Design review of a nanobody against an archaeal DUF4443 domain-containing protein

The binder covers a mostly helical surface of the target, an archaeal DUF4443 domain-containing protein. Leucines and alanines line this surface, with charged and polar residues around them and stretches of strand to one side.

Target sequence: MERLAESKVVSVTETGVQLSKLGKQSLHKLLRQLSIKKILPLPESDLVIGSAAMSIHVIGAYRPGMTGVPQRDEAIKAGAEGTITVAAMGRKLVIPPDNKNLAVLAPRENARLREGFEPSDKDLVVIGFGKDSSRALAGALAAVLSLQER

Starting nanobody: QVKLEESGGGLVQAGGSLRLSCAASERTSNAVLMAWFRQAPGAEREFVAVILHLGGVQYYADSVKGRFTISRDNAKVTVYLQMNNLKREDTAVYFCAVLQPDPSEVTVPLESYWGQGTQVTVSS

This is the structural model for those sequences.
Amino acid sequence: MERLAESKVVSVTETGVQLSKLGKQSLHKLLRQLSIKKILPLPESDLVIGSAAMSIHVIGAYRPGMTGVPQRDEAIKAGAEGTITVAAMGRKLVIPPDNKNLAVLAPRENARLREGFEPSDKDLVVIGFGKDSSRALAGALAAVLSLQER
Amino acid sequence: QVKLEESGGGLVQAGGSLRLSCAASERTSNAVLMAWFRQAPGAEREFVAVILHLGGVQYYADSVKGRFTISRDNAKVTVYLQMNNLKREDTAVYFCAVLQPDPSEVTVPLESYWGQGTQVTVSS
């Protein structure tokens, strides 16, 4: 059962476990190409009340002058309600362009992101939100892909 | 269960073009990303291009930027890879993939489906 359910990579291999392993390795290569370190759900988020939220840790993606608006625009095209872009500046998590301190705006979310991701200076955390987890994740991924087009 | 089938591979001279297609057996998927990977003999499978299922945002490996274009058919679950100015280094088996949400996964909440691959051979 599990072998068939996880046989998502096409191969002449004997077991679905081997096919699933190859698929996961390839997925991780894609994530590395996008500089994605980790993806976490944010259930019952204080930042996005009434919406499902999915967060993506992107290594080293902060650039001066970021607003988060292009990311939000792409997320909406992908079916999300929007995104929130969080930047790690030293030990602080801030929301560009005003760089308001997340620890002041949403202390619980700040703690969750610090603990879950441990972002380094200049990292981003992109939070997609929408009516369900699928749309939230699609929005967050759209935002991350938009960072690569620059 | 989504099954993917690649087509359009073959033998082509360097500088030529090919268009790969990947069709899903079923129309209804919660796909988020569609991608192409390739694997040359003796090498690890490597990323080529990715496109959002909706919205059309694209991302390419550096080795193919400006030469390859990923696209999709809005009416079908079909993804394409237009490959121009092909080089001998592009010789590989090309695999398509569809990624969809899997909220039961803790560290990477994505599930992937892969095709059988199609051979592309670029000769001098």

All structures and outcomes here are computed predictions, and none has been tested experimentally. Numbering is sequential along each chain and follows no antibody scheme. Every change is in the binder, and each mutant is built on and compared with the incumbent, the best design up to that point.

1. Changing L to R at position 54 is thought to leave the binder better able to bind the target. This CDR2 residue lies against target A78 both before and after, so the contacts do not explain the gain. The site may be partly exposed, suiting a charged tip better than a leucine. R54 is carried forward.

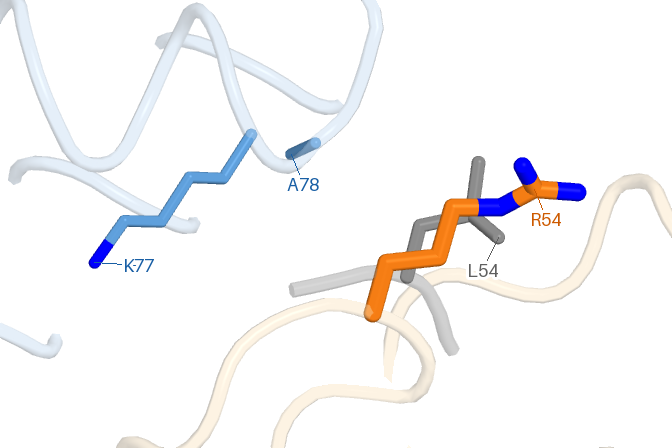
L to R at position 54 near target K77 and A78, with the old side chain gray, the new one orange and target residues blue. Each close-up shows one of several predicted models, with close polar atoms joined by dashes; the text goes by what most predictions agree on, which may be fewer bonds.

2. Changing L to I at position 52 and V to S at position 57 enhances predicted affinity. In CDR2, I52 keeps the leucine's contacts with target A142 and L145 and adds L141. S57 trades the valine's contacts with target E74, L145 and E149 for a hydrogen bond to E74. Binder V50 and Y59 now reach target L145, and binder N30 gains a backbone hydrogen bond to target S134. Better nonpolar fit and a polar partner for the glutamate may both contribute. Both changes join the incumbent.

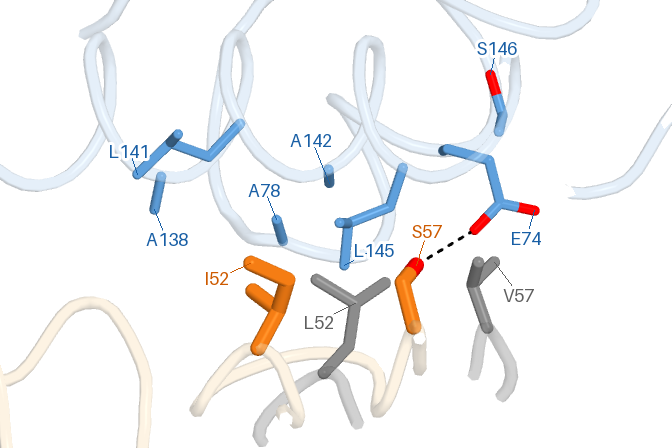
L to I at position 52 and V to S at position 57, with target E74, L141, A142 and L145.

3. V to I at position 50 with P to I at position 109 makes for a worse binder in the prediction. In CDR2, I50 meets target L30 where the valine met L145. In CDR3, I109 loses the proline's hold on target I39 and M54, and the binder repositions. The rigid ring may have been shaping the loop, though either change could be responsible. The incumbent stands.

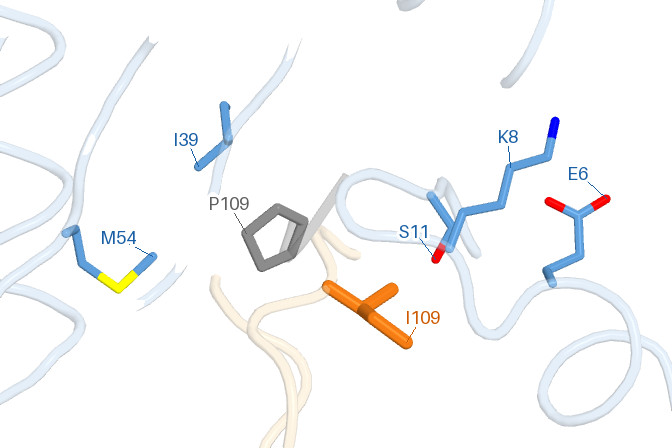
P to I at position 109, with target I39 and M54.

4. Once T to S at position 107 and S to Y at position 112 are introduced, the binder is expected to be weaker. Both lie in CDR3. Residue 107 loses its faint contact with target K38 and I39, while residue 112 goes from brushing target G23 to resting on L27. The binder shifts, and its V108 leaves target L31. The tyrosine may gain its contact at the expense of the loop's fit. Neither change is kept.

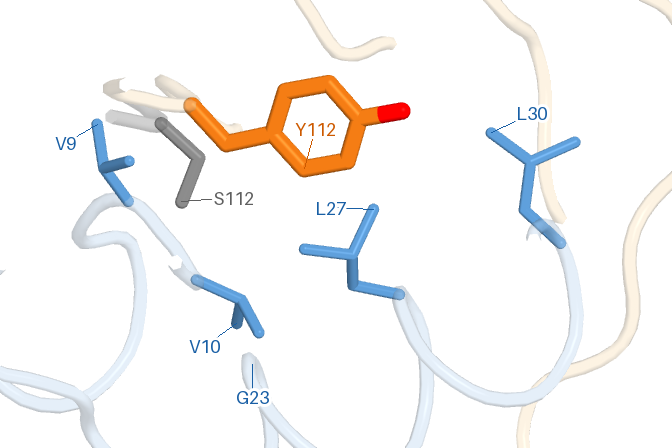
S to Y at position 112, with target G23, L27 and L30.

5. Relative to the incumbent, I to Y at position 52 with R to Y at position 54 seems to strongly disfavor complex formation in the model. Y52 retains the isoleucine's partners, adds target A78 and A138, and hydrogen bonds to the A142 backbone. Y54 moves from target A78 to S134 and R135, removing the arginine's like-charge approach to R135. However, binder F37, F47 and V50 lose contacts with target S26, L30 and L145, respectively. The two rings may be too bulky to seat without disturbing the rest of the interface. Both are dropped.

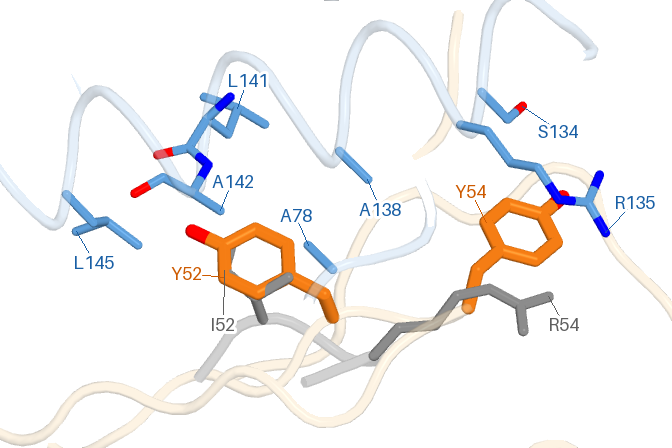
I to Y at position 52 and R to Y at position 54, with target A78, S134, R135, A142 and L145.

6. All told, the mutant with S to D at position 104 is predicted to bind about the same. Neither side chain at this CDR3 position keeps up any contact with the target, so the added charge probably sits in solvent. The incumbent retains serine.

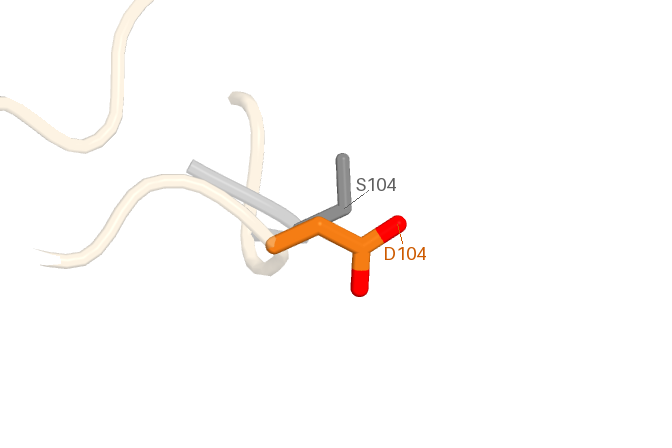
S to D at position 104, with no target residue near enough to be drawn.

7. Changing V to F at position 106 is thought to leave the binder about as able to bind the target. Both residues only graze target I39 and L40 from CDR3. The larger ring apparently finds no additional surface to cover, and valine stays.

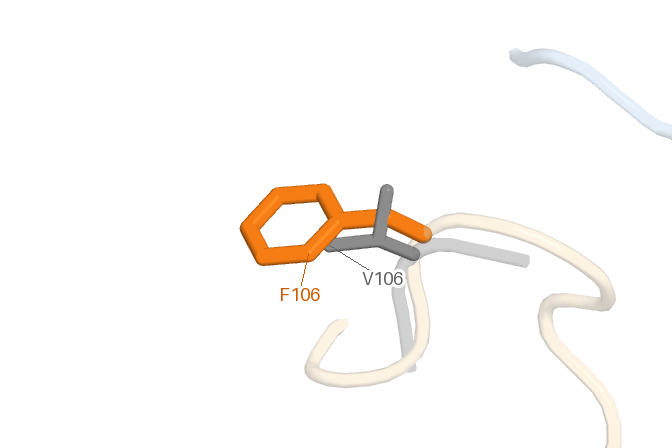
V to F at position 106, with no target residue close enough to appear.

8. Changing I to L at position 52 and G to W at position 55 sharply reduces predicted affinity. L52 holds target A142 but loses L141 and L145. In CDR2, G55 skims target K77, whereas W55 finds no lasting partner. Binder R54 leaves target A78, and the backbone hydrogen bonds from binder N30 and R45 to target S134 and K29 disappear. Leucine was present in earlier incumbents, which casts suspicion on tryptophan distorting the loop, but its effect is not isolated. The pair is discarded.

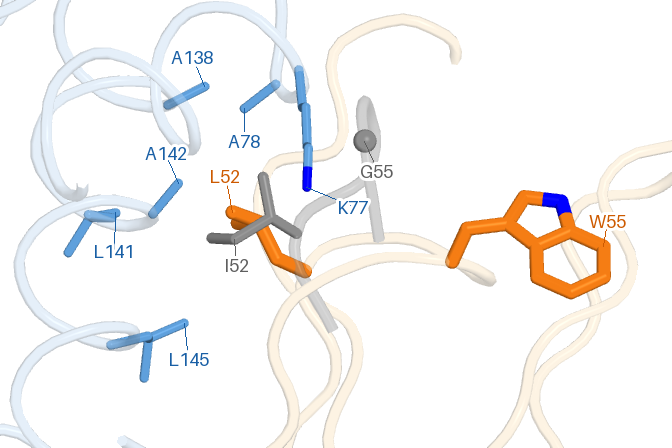
I to L at position 52 and G to W at position 55, with target K77, L141, A142 and L145.

9. V to K at position 32 makes for a worse binder, as modelled. The CDR1 valine sits against target L137 and A138, and lysine keeps neither contact. Binder N30 also loses its bond to target S134. New contacts from binder A31, L33 and R54 do not appear to compensate. This nonpolar patch probably offers a charged side chain nothing in return for burial, and V32 remains.

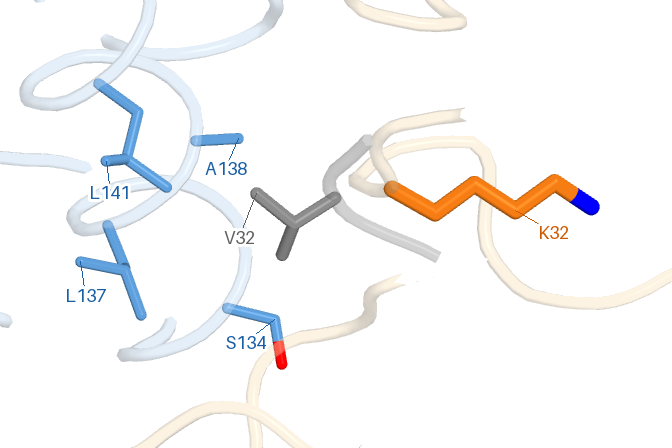
V to K at position 32, with target L137, A138 and L141.

10. With G to I at position 55 and V to P at position 106 introduced, the binder is expected to be much weaker. I55 presses against target K77 and A78, which glycine hardly contacts, while residue 106 stays at the fringe of target I39 and L40. Binder S57 loses its hydrogen bond to target E74, and binder V50 leaves target L145. A branched residue may strain the CDR2 turn, although proline could also disturb CDR3. The incumbent is unchanged.

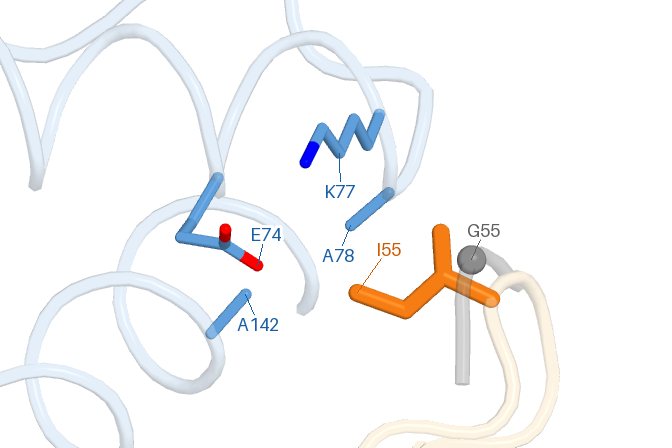
G to I at position 55, with target E74, K77 and A78.

11. G to K at position 55 with S to D at position 57 seems to strongly disfavor the modelled complex. K55 forms a salt bridge with target E74, which glycine cannot do. D57, however, replaces the serine's hydrogen bond with a negative charge beside that same glutamate. Repulsion, loss of the glycine or both may outweigh the salt bridge. Neither change is retained.

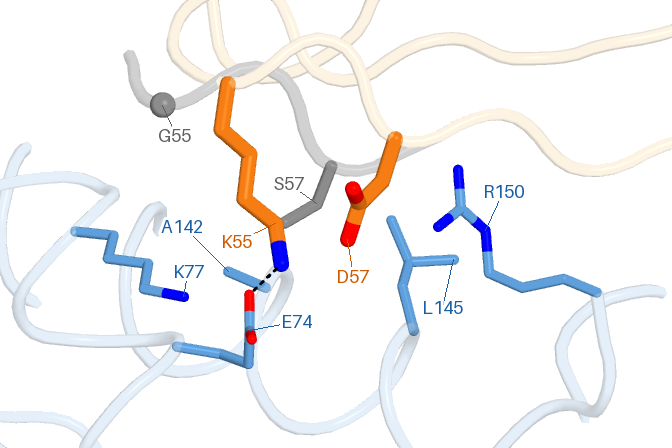
S to D at position 57 and G to K at position 55, with target E74 and K77.

12. Overall, the mutant with R to K at position 54 is computed to bind about as well as the incumbent. Lysine keeps the contact with target A78 and avoids the close approach to target R135, while binder N30 loses its bond to target S134. These effects may be small or may cancel. Either long, basic side chain seems acceptable, and arginine stays.

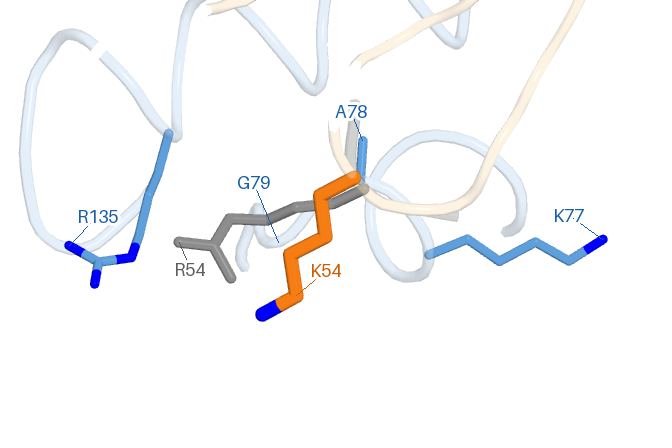
R to K at position 54, with target A78 and R135.

13. Changing P to V at position 101 and V to L at position 108 is thought to leave the binder better able to bind the target. V101 extends the proline's contact with target S134 to S133 and L137. L108 keeps target L31 and also reaches L27 and I39. Both CDR3 changes plausibly fill out the nonpolar interface without repositioning the binder, and their shares cannot be separated. Both are carried forward.

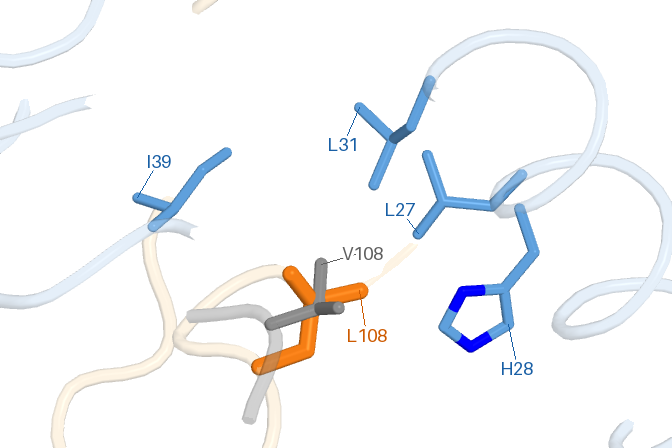
V to L at position 108, with target L27, L31 and I39.

14. Changing Y to L at position 59 and P to Y at position 109 reduces predicted affinity. In CDR2, L59 keeps target L145 and Q148 but loses L34 and the hydrogen bond to Q33. Y109 abandons target I39 and M54 for T13. The binder settles differently, and its L108 leaves target L27. Losses at either site could account for the result, and the incumbent holds.

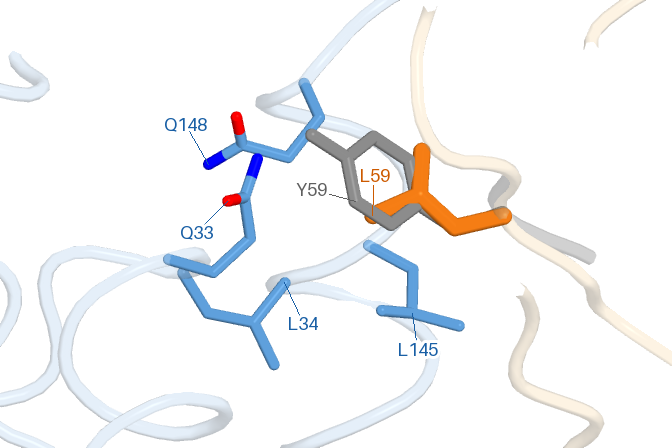
Y to L at position 59, with target Q33, L34, L145 and Q148.

15. L to M at position 108 with P to L at position 109 makes for a worse predicted binder. M108 keeps target I39 but exchanges L27 and L31 for L40 and M54. L109 loses the proline's contacts, and the binder moves on the target. Such movement also accompanies isoleucine and tyrosine at 109, suggesting that hydrophobicity cannot substitute for proline's shape. Both changes are set aside.

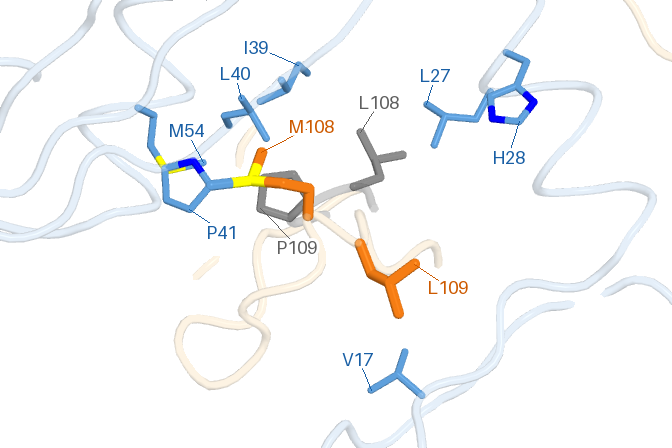
L to M at position 108 and P to L at position 109, with target L27, I39, L40 and M54.

16. Once G to K at position 55 and Y to F at position 59 are introduced, the binder is predicted to be weaker. The incumbent's G55 makes a hydrogen bond with target K77, backbone to backbone, whereas K55 only brushes that residue. F59 keeps target L34, L145 and Q148 but, lacking the hydroxyl, loses Q33. Binder R54 also leaves target A78. Either lost hydrogen bond could matter, and glycine and tyrosine remain.

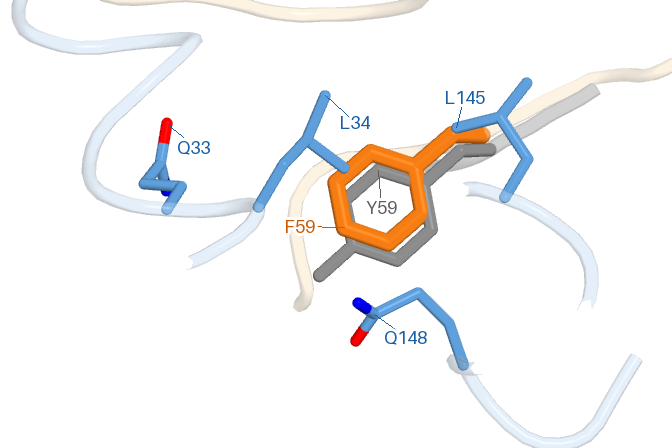
Y to F at position 59, with target Q33, L34, L145 and Q148.

17. Relative to the incumbent, L to E at position 110 is predicted to strongly disfavor complex formation. The CDR3 leucine spans target L27 and L137, while glutamate makes only glancing contact with target K24. The binder shifts, its L108 losing target L27 and its P109 losing target M54. A carboxylate is poorly suited to a site between leucines, so the loop has probably lost a hydrophobic anchor. L110 stays.

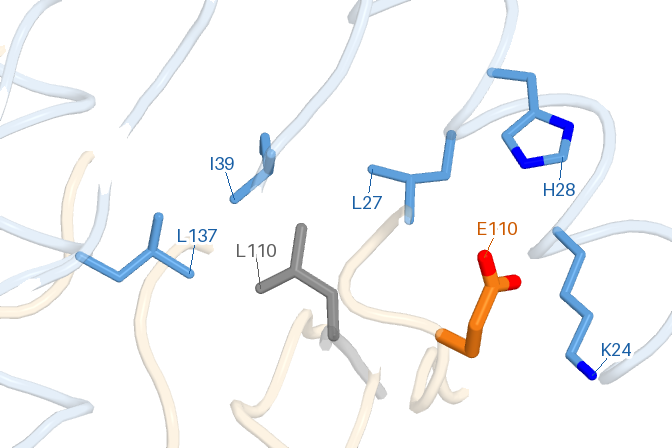
L to E at position 110, with target K24, L27 and L137.

The best design overall is mutant 13, which carries I52, R54, S57, V101 and L108. It is predicted to bind far better than the starting nanobody, and its interface is modelled with confidence.

Final sequence: QVKLEESGGGLVQAGGSLRLSCAASERTSNAVLMAWFRQAPGAEREFVAVIIHRGGSQYYADSVKGRFTISRDNAKVTVYLQMNNLKREDTAVYFCAVLQVDPSEVTLPLESYWGQGTQVTVSS

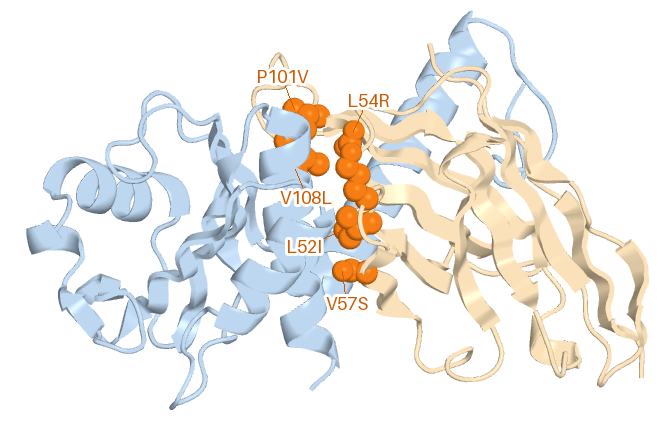
The final complex, with the target pale blue, the binder pale orange and side chains that differ from the start as orange spheres.

The predictions favor aliphatic side chains over this target's nonpolar surface. Single changes support binder L110 against target L27 and L137, and binder V32 against target L137 and A138, with a charged replacement unfavorable at each. Paired changes support binder I52 over target L141, A142 and L145, V101 beside target S133, S134 and L137, and L108 across target L27, L31 and I39.

Around that core, the predictions favor R or K at binder position 54 by target A78, a small neutral hydrogen-bond partner at 57 for target E74, and tyrosine at 59 for target Q33. Binder G55 and P109 look worth preserving, since every mutant replacing either fares worse, although always with a second change present. Binder positions 104 and 106 tolerate the single changes tried without benefit. The framework contacts of binder F37, E44, R45, F47 and W114, along the target helix from G23 to Q33, are untested.

The predictions argue against charge on the nonpolar patches, an acid beside target E74, paired aromatics at binder positions 52 and 54, and new contacts that displace the existing fit.